# A minibinder for a carrier domain-containing protein

The target is a carrier domain-containing protein from Catellatospora coxensis.

Target sequence: MTEHPMTEDSVFRVVRTQICEVMDGLRPDDVTLDDRLADLGADSIDRMDVVAGAQRQLGLELEPRRFAGVSDIRSLVATLHAALSEQSRHPGGQAVPR

Starting binder: HLSPKERRREIRQIFREILAEALEETGGEEEALLEKLREGSEEAVEEAREAGEDVEEMKEMFAFFIENLPPLANL

Every structure and binding outcome here comes from a computed interface, not from measurement.

## Step 1: F65R

The substitution F65R replaces a phenylalanine in binder helix 3 that rests against target Ile45, Met48 and Asp49. Predicted binding is far worse than that of the baseline, the best design so far, which here is the starting binder. No reliable bound arrangement emerges. A nearby aspartate probably cannot repay the cost of burying a charge against two nonpolar side chains.

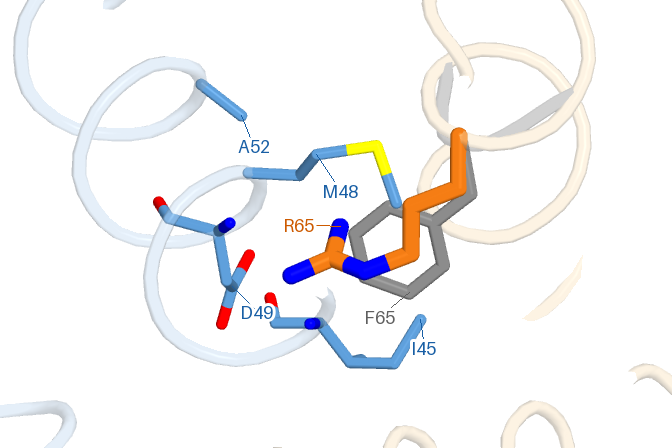
F65R overlaid on the earlier pose, with the old side chain gray, the new one orange, and target Ile45, Met48, Asp49 and Ala52 blue. Each close-up shows one of several predicted models, with close polar atoms joined by dashes; only those that persist from model to model count as bonds in the text.

## Step 2: R8K and R16H

R8K and R16H both alter binder helix 1. Arg8 only grazes target Asp49, while Arg16 forms salt bridges with target Asp43 and Asp46 and lies against Ile45. The variant's predicted engagement fades sharply, and the baseline stands. The complex cannot be modelled with confidence. Histidine, short and mostly neutral, seems a poor partner for two aspartates, though this step cannot apportion the loss between the substitutions.

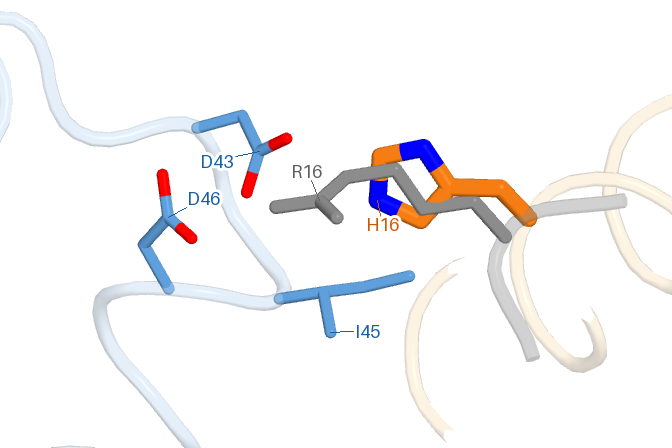
R16H beside target Asp43, Ile45 and Asp46.

## Step 3: R16F

R16F puts an aromatic ring where binder Arg16 meets target Asp43, Asp46 and Ile45. Following this substitution, predicted binding is greatly reduced, so arginine stays. The binder finds no convincing placement. Phenylalanine could in principle cover the isoleucine, but it offers the carboxylates no countercharge, which probably matters more.

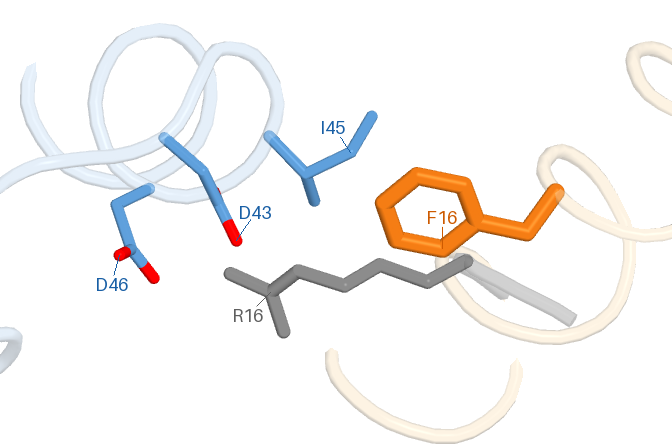
R16F beside target Asp43, Ile45 and Asp46.

## Step 4: R16N

R16N exchanges the same doubly salt-bridged arginine for a small polar amide. The binder is predicted to be much looser than the baseline and is set aside. Again, the bound geometry is uncertain. Polarity alone appears insufficient, as asparagine can donate hydrogen bonds but lacks arginine's charge and reach.

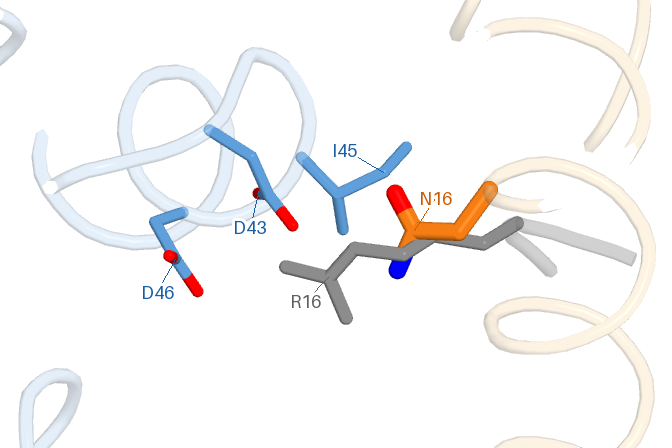
R16N beside target Asp43, Ile45 and Asp46.

## Step 5: R9H

R9H replaces the arginine in binder helix 1 that pairs with target Asp24. Computed binding is worse than that of the baseline, which is retained. His9 makes no lasting contact with the target, so the missing salt bridge is the likely cause. The penalty is smaller than at position 16, where two bridges are at stake.

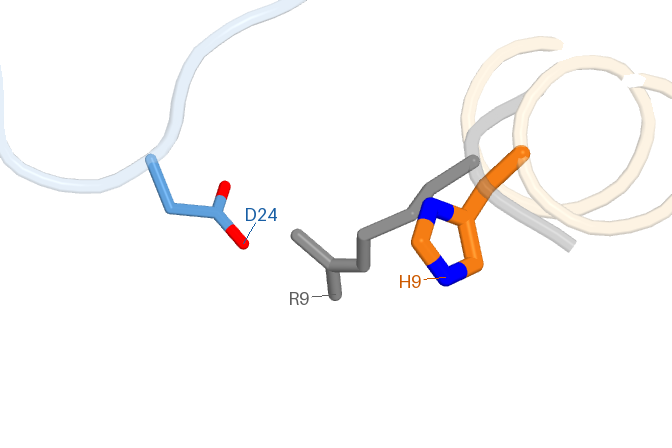
R9H beside target Asp24.

## Step 6: R12I

R12I alters a well-connected residue of binder helix 1. Arg12 forms salt bridges with target Asp46 and Asp49, donates a hydrogen bond to the Val22 backbone, and leans on Ile45 and Asp49. Modelled engagement weakens greatly, and the substitution is dropped.

Ile12 keeps the packing but none of the polar interactions. Binder Lys5 also loses target Glu21, and binder Phe65 loses Asp49. In the binder's tail, Pro71, the Ala73 backbone and Leu75 gain contacts with target Phe67, Arg47 and Leu37, respectively. These gains apparently cannot replace the arginine's network.

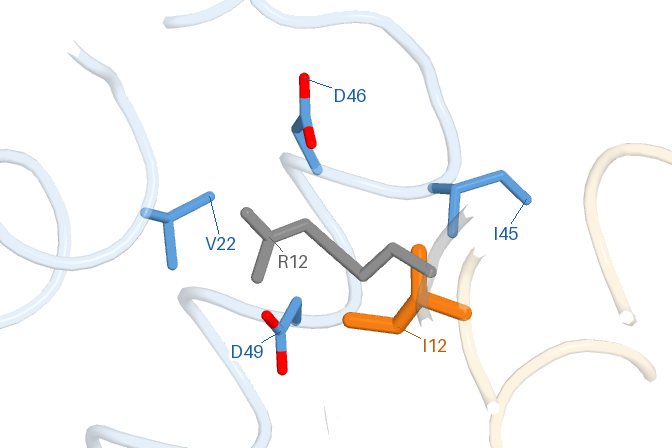
R12I beside target Val22, Ile45, Asp46 and Asp49.

## Step 7: S3T and L34K

S3T lies in the binder's opening loop and L34K in helix 2, and neither original residue has a steady target contact. Following the pair, predicted binding is enhanced, and this variant becomes the baseline. Thr3 and Lys34 have no steady partners on the target either, so contacts do not explain the gain, and neither substitution can be credited alone.

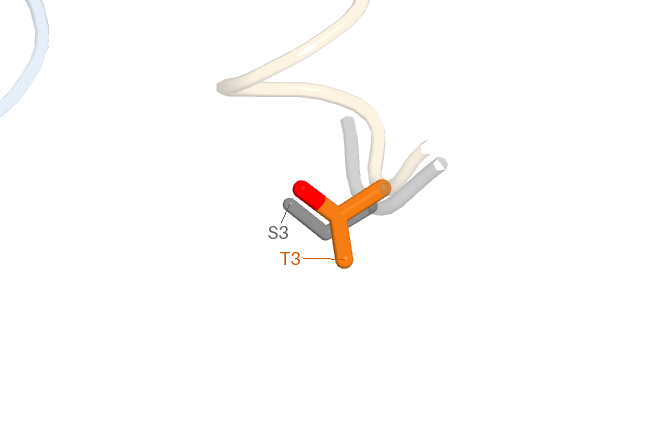
S3T, with no target residue near enough to draw.

## Step 8: F64M and F65V

F64M and F65V remove adjacent rings from binder helix 3. Phe64 covers target Met48, Val51 and Ala52, while Phe65 covers Ile45, Met48 and Asp49. The binder is expected to be far looser than the baseline, so both rings stay. Met64 reaches only Met48, and Val65 only Ile45 and Met48. Both are hydrophobic, which suggests that this surface also needs bulk and a matching shape.

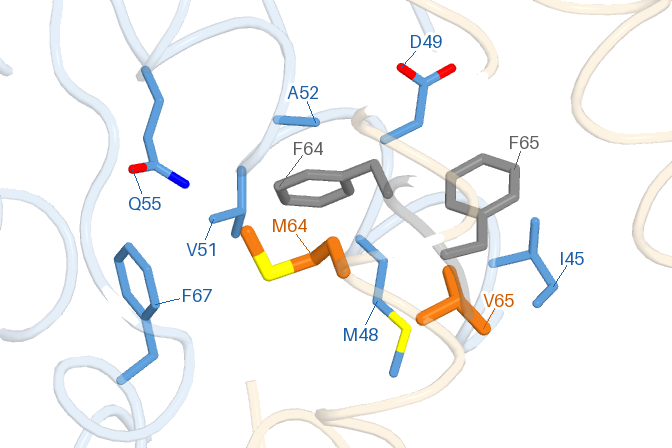
F64M and F65V among target Ile45, Met48, Asp49, Val51, Ala52, Gln55 and Phe67.

## Step 9: R16Y

R16Y places tyrosine where binder Arg16 bridges target Asp43 and Asp46 and touches Ile45. Predicted binding is far worse than that of the baseline, which is unchanged. No dependable pose is found. Tyrosine, like the earlier replacements here, lacks a steady positive charge, the likeliest common cause.

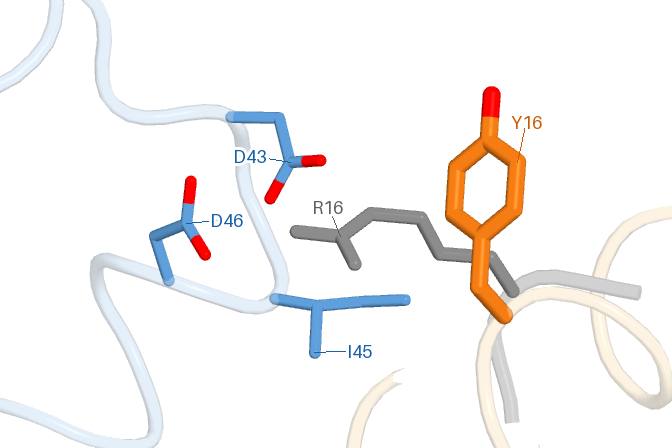
R16Y beside target Asp43, Ile45 and Asp46.

## Step 10: R8E and F64Y

R8E reverses a binder charge that brushes target Asp49, and F64Y adds a hydroxyl to the ring over target Met48, Val51 and Ala52. Computed engagement falls steeply, and neither substitution is kept. The model gives no trustworthy contacts. Repulsion from Asp49 and burial of the hydroxyl are both plausible, but their effects cannot be separated.

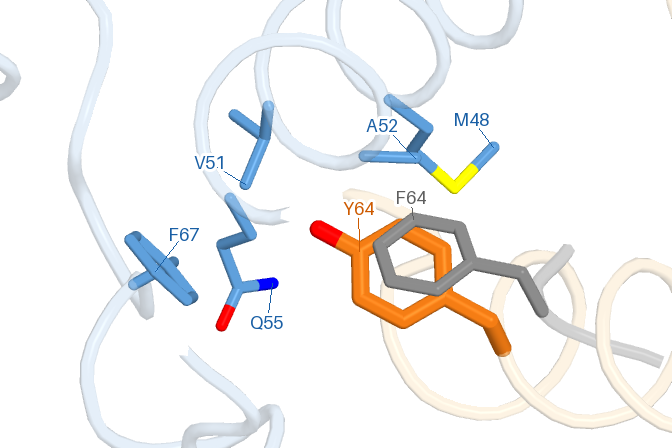
F64Y beside target Met48, Val51, Ala52, Gln55 and Phe67.

## Step 11: F65N

F65N puts a small amide in place of the binder ring touching target Ile45, Met48 and Asp49. With this substitution, predicted binding is reduced, and the baseline holds. Asn65 retains only Met48, while a new salt bridge joins binder Glu60 to target Arg56. Lost nonpolar coverage probably outweighs that bridge.

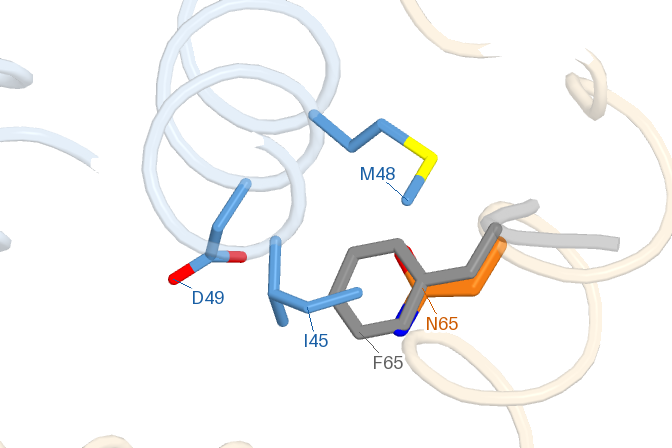
F65N beside target Ile45, Met48 and Asp49.

## Step 12: R9N

R9N shortens and neutralizes the binder side chain paired with target Asp24. The binder is modelled as looser than the baseline, so Arg9 remains. Asn9 only skims target Val22 and Asp24. As with histidine, the loss of a long-reaching positive charge seems responsible.

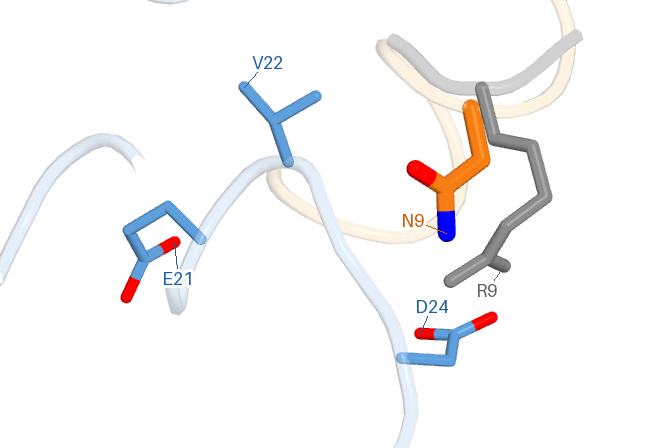
R9N beside target Glu21, Val22 and Asp24.

## Step 13: F15L

F15L trims a residue of binder helix 1 that sits against target Ile45. Predicted binding is worse than that of the baseline, and phenylalanine is retained. Leu15 still touches Ile45, but binder Phe65 loses contact with target Asp49. The larger ring may fill the space better and help position nearby binder side chains.

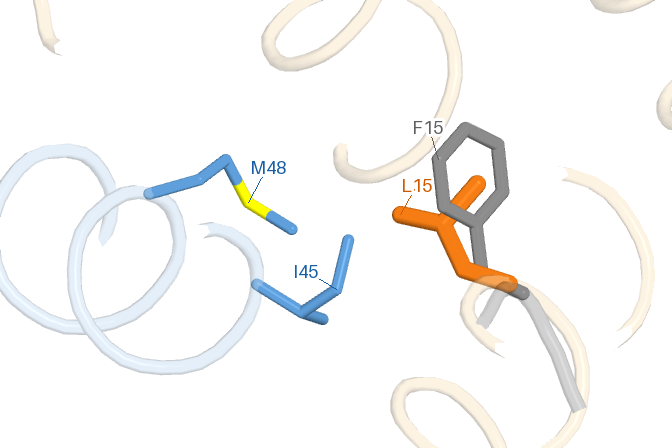
F15L beside target Ile45 and Met48.

## Step 14: R8K

R8K, now alone, preserves the charge of a binder residue in light contact with target Asp49. The variant's predicted engagement fades, leaving the baseline in place. Lys8 has no persistent target contact, suggesting that arginine's reach or its broad guanidinium group matters beyond charge.

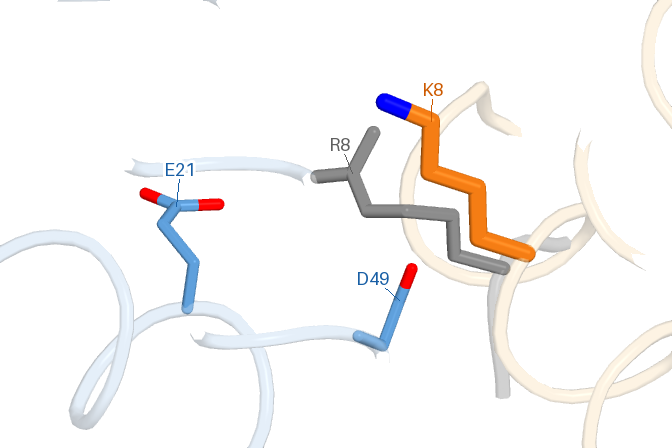
R8K beside target Glu21 and Asp49.

## Step 15: L69Y

L69Y enlarges a residue of binder helix 3 that, in the baseline, only just reaches target Met48. Following the substitution, modelled binding is enhanced, and Tyr69 joins the baseline. Its ring settles against Met48, and binder Glu67 gains a contact with target Pro64. Fuller coverage of the methionine is a likely reason, since its polarizable sulfur pairs well with aromatic rings.

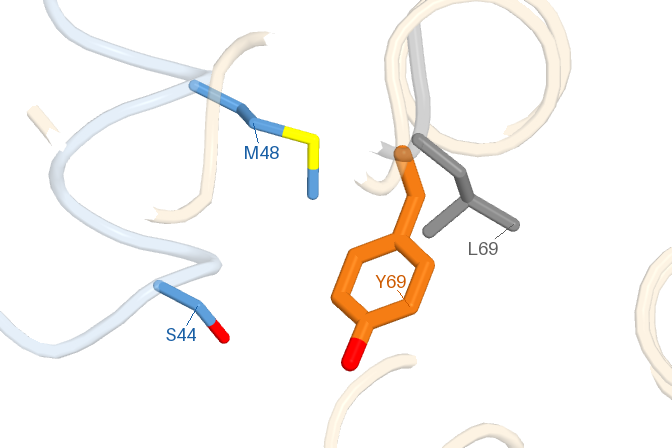
L69Y beside target Ser44 and Met48.

## Step 16: A63R

A63R adds a positive charge to binder helix 3 at a site with no steady target contact. The binder is predicted to be on par with the baseline, and the substitution is not carried forward. Arg63 finds no lasting partner on the target. Binder Glu67 loses target Pro64, hinting that this contact contributes little.

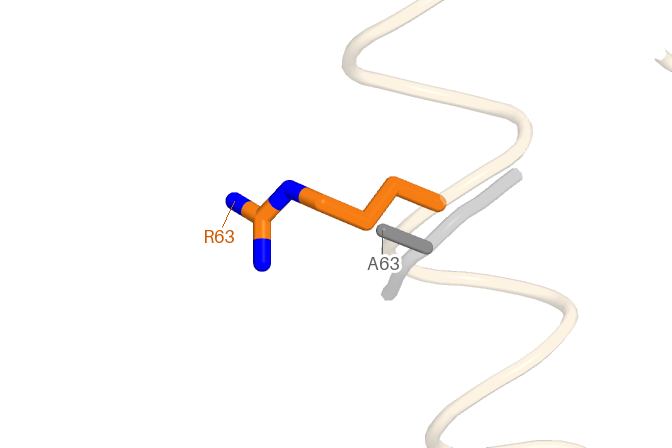
A63R, with no target residue near enough to draw.

## Step 17: P70F

P70F replaces a proline in the loop after binder helix 3, where it makes no sustained target contact. Predicted binding is better than that of the baseline, and the substitution is adopted. Phe70 makes no steady contact either, and two others disappear: binder Glu67 with target Pro64, and the hydrogen bond from the binder's Ala73 backbone to target Arg47. The contacts do not explain the gain, although removing proline may let the tail settle differently.

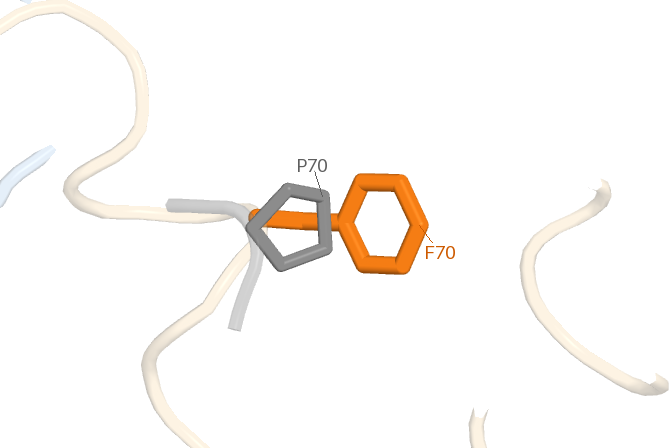
P70F, with no target residue near enough to draw.

## The final design

The best design carries S3T, L34K, L69Y and P70F. Its interface is modelled with confidence, and its predicted binding is far better than that of the starting binder.

Final sequence: HLTPKERRREIRQIFREILAEALEETGGEEEALKEKLREGSEEAVEEAREAGEDVEEMKEMFAFFIENYFPLANL

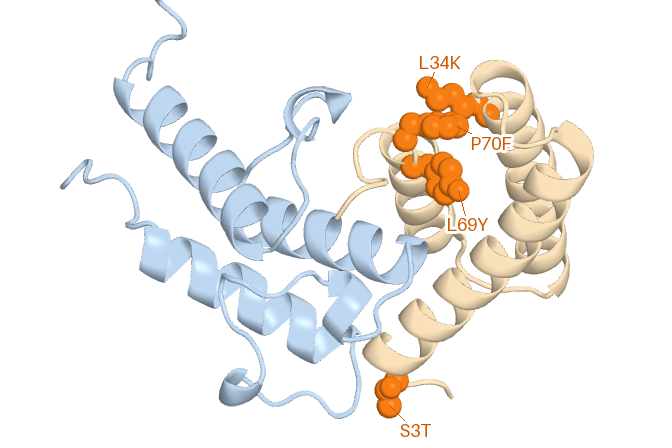
The final complex, with the target pale blue, the binder pale orange and the substituted side chains as orange spheres.

## What this target wants from a binder

The predictions favor a row of arginines on binder helix 1 facing the target's aspartates: Arg8 with Asp49, Arg9 with Asp24, Arg12 with Asp46 and Asp49, and Arg16 with Asp43 and Asp46. The doubly bridged positions, 12 and 16, appear the most sensitive.

They also favor broad aromatic side chains over the neighboring nonpolar patch. Binder Phe15 and Phe65 cover target Ile45, while Phe64, Phe65 and Tyr69 gather around target Met48. In the final model, binder Leu19, Leu72 and Leu75 extend this nonpolar contact, though no step tests them. Positions without steady target contacts can also improve predicted binding.

The predictions argue against neutralizing the interface arginines, exchanging Arg8 even for lysine, shrinking the interface phenylalanines, or placing a charged or small polar side chain at position 65.